User: An aspartate sits on a helix of my target, between an arginine and a small patch of nonpolar side chains. The protein is an integrase arm-type DNA-binding domain-containing protein from Halomonas, and the binder is a nanobody.

Target: MSANNERRPLNQFNVRRLIDTEGWSEVWDTEVSGFHVRKTSKSASYRLSYRHPITHKRHTLTLGRADQIAFRDAKEAAAQTVSMLARQALSQQVEAVYNQCSATNQSS

Starting nanobody: EVQLVESGGGLVQTGDSLRLSCAASGSTLVIIFMAWFRQAPGKQRELVARVSVSGSTDYADFAKVRFTISRDTAKQTVYLQMSSLRPEDTAVYYCAVFLNDKNYWGQGTQVTVSS

Co-folded model of the target and the binder:
């Protein structure tokens, strides 16, 4: 858990500048929650941090290295992952209500 | 874990068309790239085409005119439409996907083009 993270609207241009700058940094996107770039002295990776909607545990995914995937694809994958996890949580809630309604019909 | 199921290979004649399909299942994570590779006997596996989550495509030079890659995000399925097939297209065609900083491969489907 980071206490102080730099945050800005990420785009392909400011990410390229970040990658070309020496040193360590971690910059978090203001548009897609949890999406960030982690830059080391020799490499950069696109990552997504999220809280699992069912287990409530925190996870960090490495989407890929910046020399392997384009910024646009990394951001799109991050956004779609967040949306998919939200749908999974909603579906689980609906299924739990349904199972409660049918649970009294069990016999054995 | 991602499981890949390829289909659509077979024996065809020069000039024929063929459509390969590959369905990905078993993942809750979004696939960054879906791709087709091929490997002819005695040769290294080579990229044919790939398509990104944003819809961007890359083709090998030999495929640019004659082959079309597409993906159906709802079905997590990638297709390769092959036209004007030639004997040199004979190979095992492999589906590949990239997610979570890792590549996953199908078992391959044989395409054989006779003269």
């Amino acid at each position: 858990m980071s206490a102080n993270n730099e945050r800005r609207p990420l785009n392909q241009f400011n990410v390229r500048r970040l990658i070309d700058t020496e040193g360590w940094s971690e910059v978090w996107d203001t548009e897609v929650s949890g999406f960030h770039v982690r830059k080391t002295s020799k490499s950069a990776s696109y990552r997504l941090s999220y809280r699992h909607p069912i287990t409530h545990k925190r996870h960090t995914l490495t989407l890929g290295r910046a020399d392997q995937i384009a910024f646009r694809d990394a951001k799109e994958a991050a956004a779609q992952t967040v949306s998919m996890l939200a749908r999974q949580a909603l579906s689980q809630q609906v299924e739990a209500v349904y199972n409660q309604c049918s649970a009294t019909n069990q016999s054995s | 874990e991602v499981q890949l199921v390829e289909s659509g290979g077979g024996l065809v004649q020069t000039g024929d068309s063929l459509r390969l399909s590959c369905a990905a299942s078993g993942s809750t994570l979004v696939i960054i790239f879906m791709a087709w590779f091929r490997q002819a006997p005695g040769k290294q596996r080579e990229l044919v085409a790939r398509v990104s989550v944003s819809g961007s495509t890359d083709y090998a030079d030999f495929a640019k005119v004659r082959f079309t890659i597409s993906r159906d995000t709802a079905k997590q399925t990638v297709y390769l439409q092959m036209s004007s097939l030639r004997p040199e297209d004979t190979a095992v065609y492999y589906c590949a996907v990239f997610l979570n900083d890792k590549n996953y491969w199908g078992q391959g489907t044989q395409v054989t083009v006779s003269s």

How do they meet?

Reply: All structures and binding outcomes here are computed, not measured. Numbering is sequential along each chain, and substitutions always refer to the nanobody.

That aspartate is target D73, which hydrogen-bonds to S52 and S54 in the nanobody's CDR2 loop. CDR1 rests against target L61, I69 and the helix from A77 to M84. CDR3 reaches I69 and the target strand at T62 and G64.

User: Together, L29F, F33Y, S54T and F98Y would impair recognition. True?

Reply: Not true; predicted recognition improves, and this becomes the working design. Y33's new hydroxyl bonds to target D73 and the A70 backbone. T54 keeps a bond to D73, adds one to R72 and touches E76. Y98 extends to target G64, while F29 stays on L61. No single substitution can take the credit.

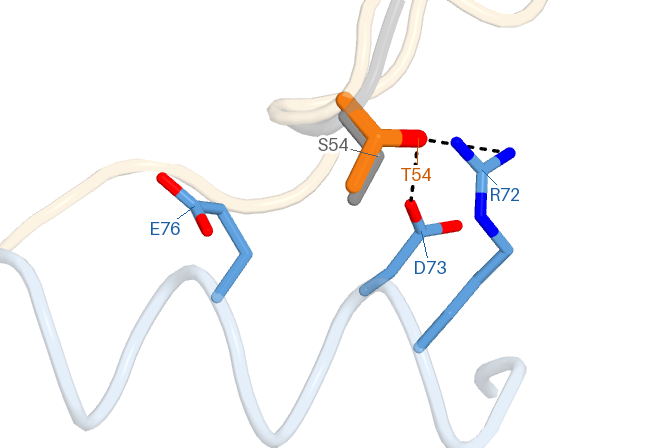
S54T beside target R72, D73 and E76, with the old side chain gray, the new one orange and target residues blue. The close-ups each come from a single predicted structure, whose polar contacts are dashed; the text follows the consensus of the predictions, so the two can differ.

User: Are T28W and I32W, in CDR1, harmful or helpful?

Reply: Very harmful, by prediction, with no reliable binding arrangement emerging. T28 only grazes target M84, but I32 nestles among L63, I69 and A77, where tryptophan may be too bulky.

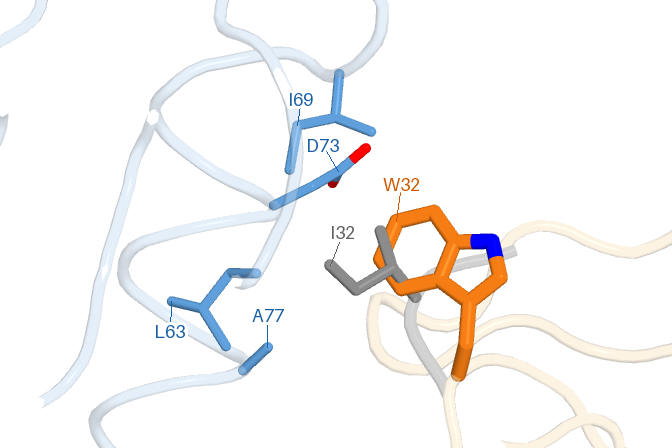
I32W with target L63, I69, D73 and A77.

User: What is the expected outcome of F29L with T54N?

Reply: Probably unchanged binding, so the working design stays. Leucine still covers target L61, and asparagine bonds to D73 and the R72 backbone, apparently doing much of threonine's job.

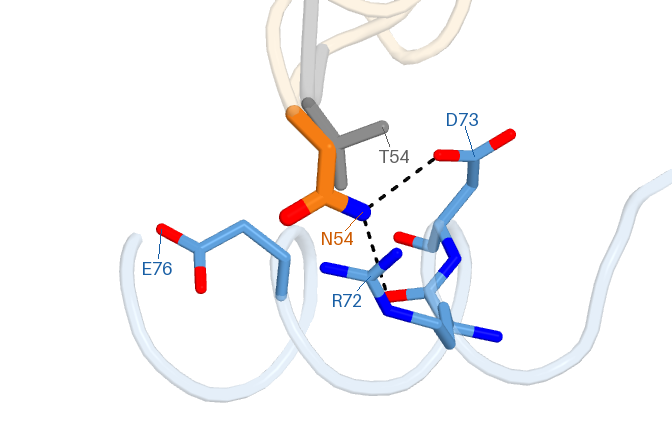
T54N with target R72, D73 and E76.

User: How would S52K and V53N change the interaction?

Reply: They would greatly weaken it, and the prediction settles on no dependable complex. S52 bonds to target D73, and V53 lies against D73 and E76. Lysine complements the charge but may be too long for serine's place; asparagine also removes a nonpolar surface.

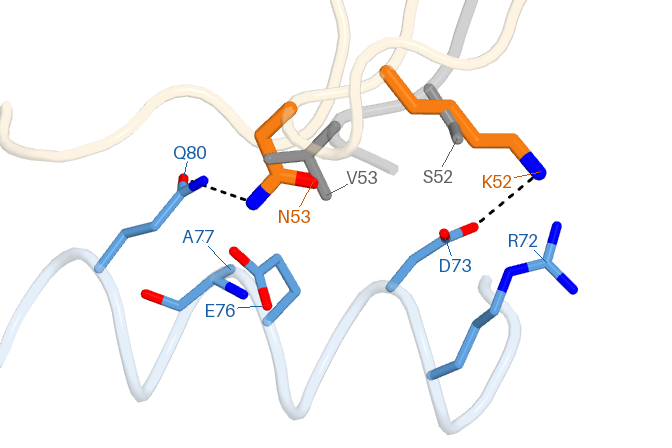
S52K and V53N with target R72, D73, E76, A77 and Q80.

User: Y98G with N100S, in CDR3, would impair recognition. True?

Reply: True, predicted recognition suffers badly. Glycine gives up the ring's contact with target G64 and I69, and S100 leaves L61. Nanobody D101 also loses its backbone bond to target L63, suggesting a loosened loop.

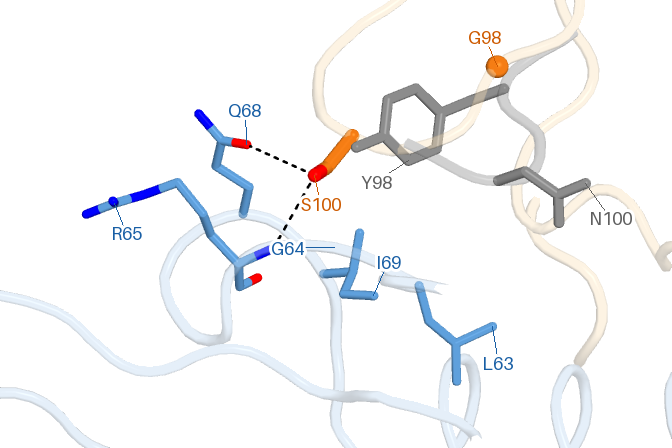
Y98G and N100S with target L63, G64, Q68 and I69.

User: Is T28W with N100S harmful or helpful?

Reply: Neither; it is predicted to be roughly neutral and is not kept. W28 reaches target H52, P53, I54, L85 and Q88 without evident benefit, while S100 only brushes the strand. Their tolerance here points to I32W and Y98G as the likelier causes of the earlier losses.

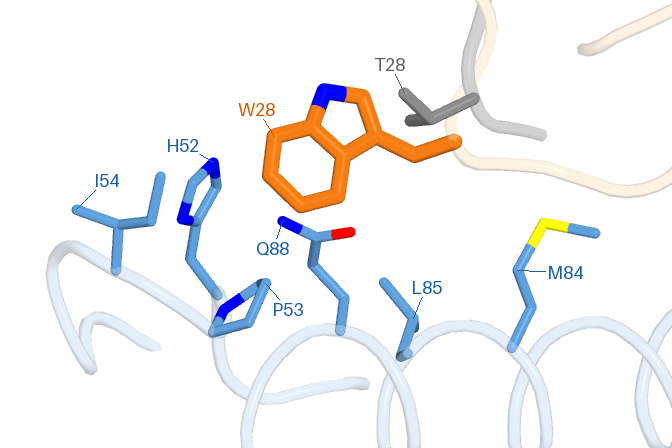
T28W with target H52, P53, I54, M84, L85 and Q88.

User: What should I expect from V53I and D101N?

Reply: Probably improved binding, and both enter the working design. The larger I53 adds target A77 and Q80 to its contacts with D73 and E76. N101 pairs backbones with target T62 as well as L63, and bonds to the R65 backbone, plausibly because an amide can donate hydrogen bonds. The gain comes although nanobody Y33 loses its bonds to target A70 and D73.

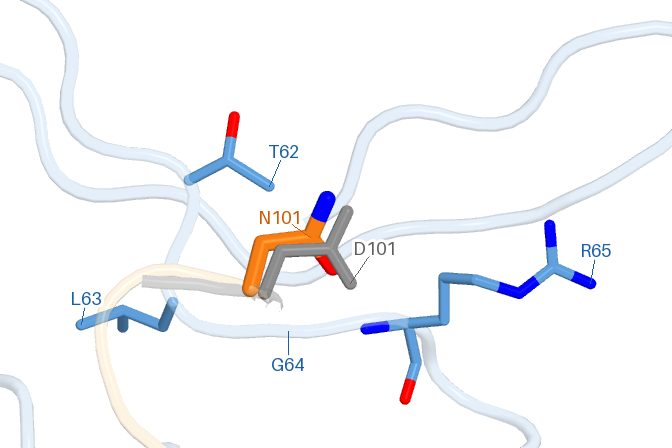
D101N with target T62, L63, G64 and R65.

User: How would F29V, I53T, T54R and N100Q affect the interaction?

Reply: They are predicted to weaken it sharply. R54 forms a salt bridge with target D73 but sits near the positive R72, which may offset it. T53 retains only target A77, and nanobody N101 loses its backbone bond to L63. V29 still touches target L61, while Q100 skims it. The blame cannot be apportioned.

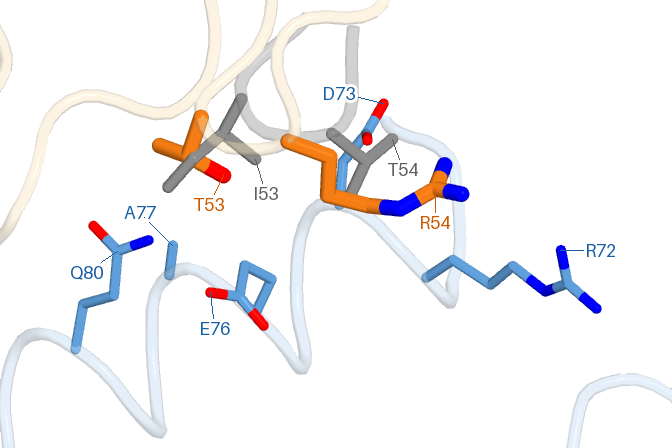
I53T and T54R with target R72, D73, E76, A77 and Q80.

User: I32D with S52T would impair recognition. True?

Reply: True, severely; no convincing complex is predicted. Aspartate puts a charge where isoleucine meets nonpolar target L63, I69 and A77, close to the acidic D73. That seems more disruptive than S52T, which keeps a hydroxyl.

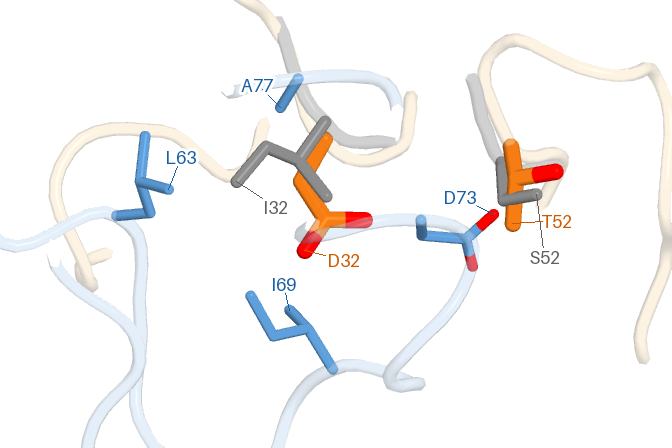
I32D and S52T with target L63, I69, D73 and A77.

User: Are I53V, T54S, Y98F and N101D harmful or helpful?

Reply: Roughly neutral in the prediction, so the working design stands. V53 withdraws from target A77 and Q80, S54 from E76, and F98 and D101 lose bonds to Q68 and R65, respectively. Nanobody Y33 regains its bonds to target A70 and D73, which may compensate.

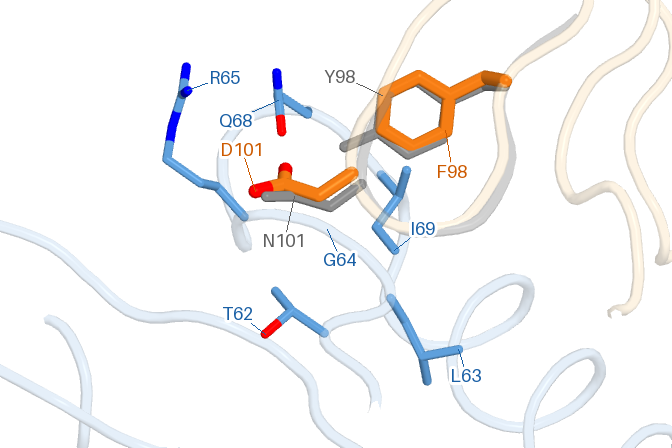
Y98F and N101D with target T62, L63, G64, R65, Q68 and I69.

User: What is the expected outcome of I53S with T54S?

Reply: Probably unchanged binding, and neither is adopted. S53 trades packing along the helix for hydrogen bonds to target Q80. S54 touches only E76, but nanobody Y33 again bonds to target D73 and A70. Position 53 apparently need not be hydrophobic.

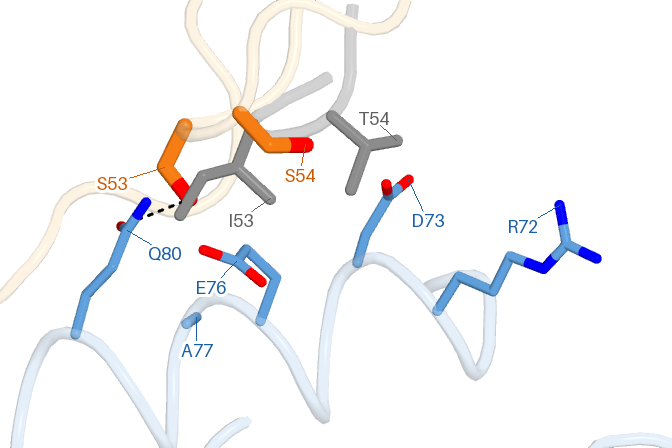
I53S and T54S with target R72, D73, E76 and Q80.

User: How would T28R, F29L, T54L and N101K change the interaction?

Reply: They would weaken it, and the modelled nanobody docks differently. L54, unable to bond through its side chain to target D73, moves to Y50, T81, M84 and L85. K101 leaves the strand for a salt bridge with target E76, while R28 lands on Q68 and L29 on I69 and D73.

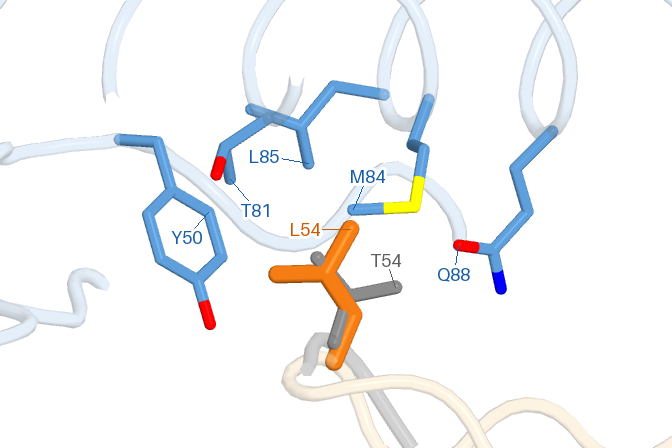
T54L with target Y50, T81, M84 and L85.

User: F29G, S52T, S56T and N100V would impair recognition. True?

Reply: Not true; predicted recognition stays steady, and the working design is retained. T52 preserves the bond to target D73, which further implicates I32D earlier. T56 and V100 make only glancing contact. G29 gives up target L61 at no apparent net cost, suggesting that contact is dispensable.

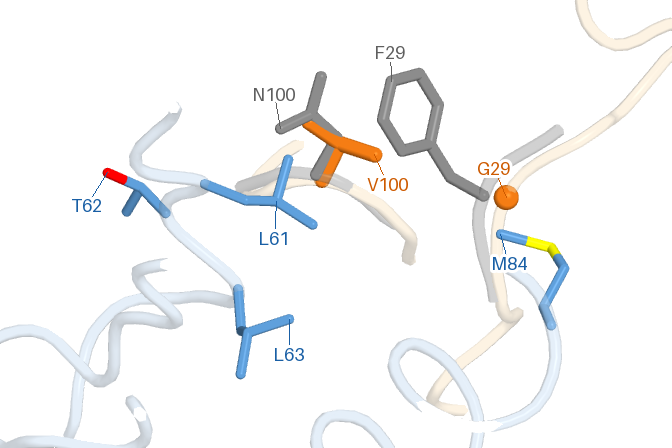
F29G and N100V with target L61, T62, L63 and M84.

User: Is F29W with N100A harmful or helpful?

Reply: Helpful, by prediction, and this variant becomes the working design. Where phenylalanine meets only target L61, tryptophan also reaches Y50, T81 and M84, spanning strand and helix. A100 hardly touches the target, so the broader ring is the likelier contributor, though it is not tested alone.

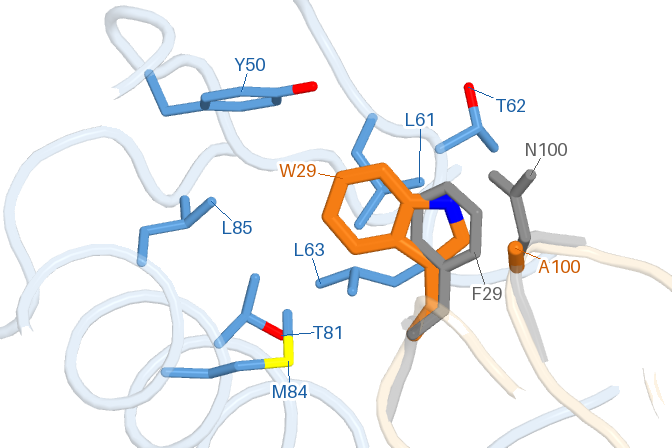
F29W and N100A with target Y50, L61, T62, T81 and M84.

User: What should I expect from Y98Q and N101E?

Reply: Probably diminished binding. Q98 just grazes target I69, losing tyrosine's contacts with G64 and Q68. E101 still touches target T62 but lacks the bonds to the L63 and R65 backbones. Since aspartate is tolerated at 101, length may matter more than charge.

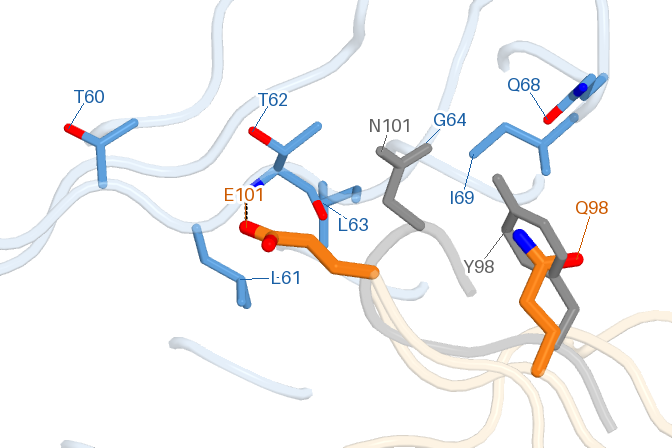
Y98Q and N101E with target T62, L63, G64, Q68 and I69.

User: How would V30I and S52D affect the interaction?

Reply: They would weaken it greatly, with a different predicted orientation. D52 abandons target D73 for M84 and Q88, plausibly through repulsion between the aspartates. Position 30 shifts from target A77, Q80 and T81 to I69, A74 and A77.

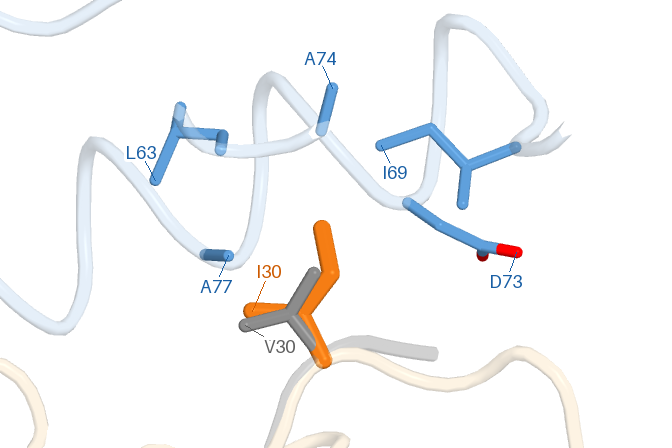
V30I with target I69, D73, A74 and A77.

User: I32F with Y33H would impair recognition. True?

Reply: True, and the predicted loss is large. F32 keeps target L63 and A77 but loses I69. The shorter H33 scarcely reaches I69 and lacks the bonds to A70 and D73 that tyrosine makes in the working design. CDR3 contacts slip too, so the damage appears to spread.

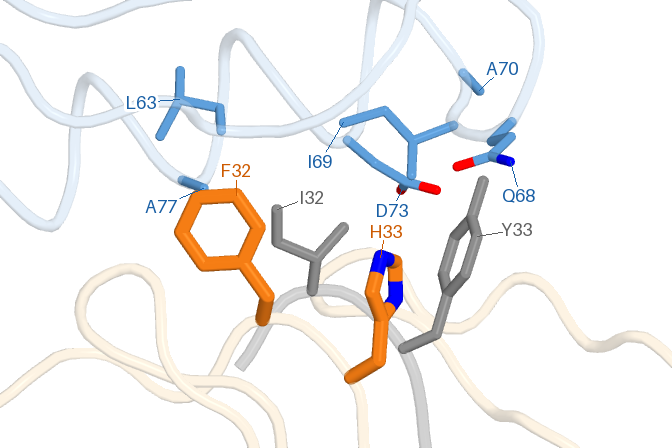
I32F and Y33H with target L63, I69, A70, D73 and A77.

User: Are T28S, I32W, S52T and N101Y harmful or helpful?

Reply: Very harmful; no trustworthy complex is predicted. Position 28 is peripheral and S52T is tolerated elsewhere. Suspicion falls on tryptophan crowding target L63, I69 and A77, and on tyrosine disturbing the backbone pairing with L63.

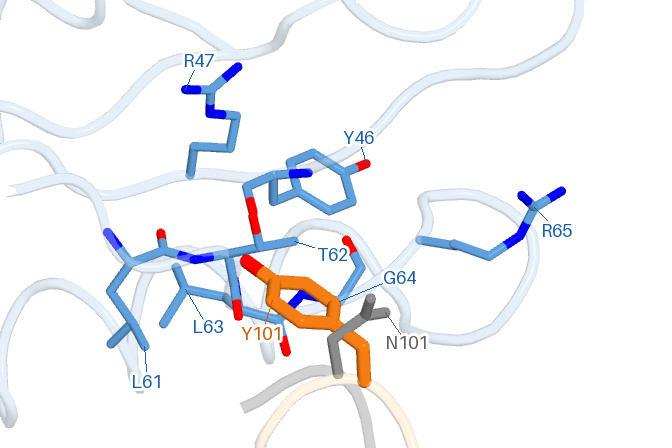
N101Y with target L61, T62, L63, G64 and R65.

User: What is the expected outcome of T28I with W29Y?

Reply: Probably unchanged binding, so neither is kept. I28, like threonine, only brushes target M84. Y29 holds target L61 but loses Y50, T81 and M84; the contacts do not explain why this costs so little.

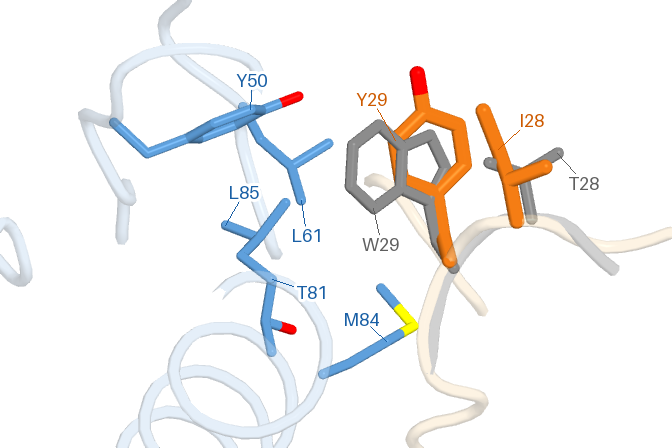
T28I and W29Y with target Y50, L61, T81 and M84.

User: Which design comes out best, and what does this target want?

Reply: The best carries L29W, F33Y, V53I, S54T, F98Y, N100A and D101N. It is predicted to bind far better than the starting nanobody, with a confidently modelled interface.

Final nanobody: EVQLVESGGGLVQTGDSLRLSCAASGSTWVIIYMAWFRQAPGKQRELVARVSITGSTDYADFAKVRFTISRDTAKQTVYLQMSSLRPEDTAVYYCAVYLANKNYWGQGTQVTVSS

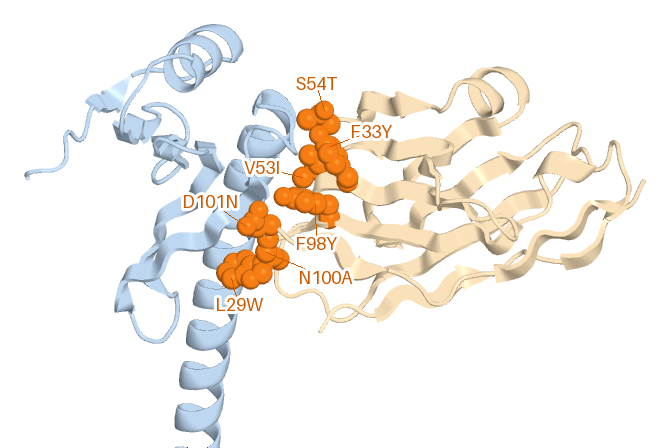
The whole final complex, with the target pale blue, the nanobody pale orange and side chains that differ from the start as orange spheres.

Around target D73, the predictions favor neutral hydrogen-bond donors: serine or threonine at nanobody position 52, a small polar residue at 54 and tyrosine at 33. They favor isoleucine at 32 against target L63, I69 and A77, with valine at 30 on the helix. An aromatic ring at 98 suits target G64 and I69, and asparagine or aspartate at 101 allows backbone pairing with the strand. Tryptophan at 29 and isoleucine at 53 broaden contact but appear replaceable, and positions 28 and 100 are permissive.

With the caution that every variant combines substitutions, the predictions argue against bulk or charge at 32, charge at 52, arginine or leucine at 54, losing the ring at 98, and long or bulky side chains at 101.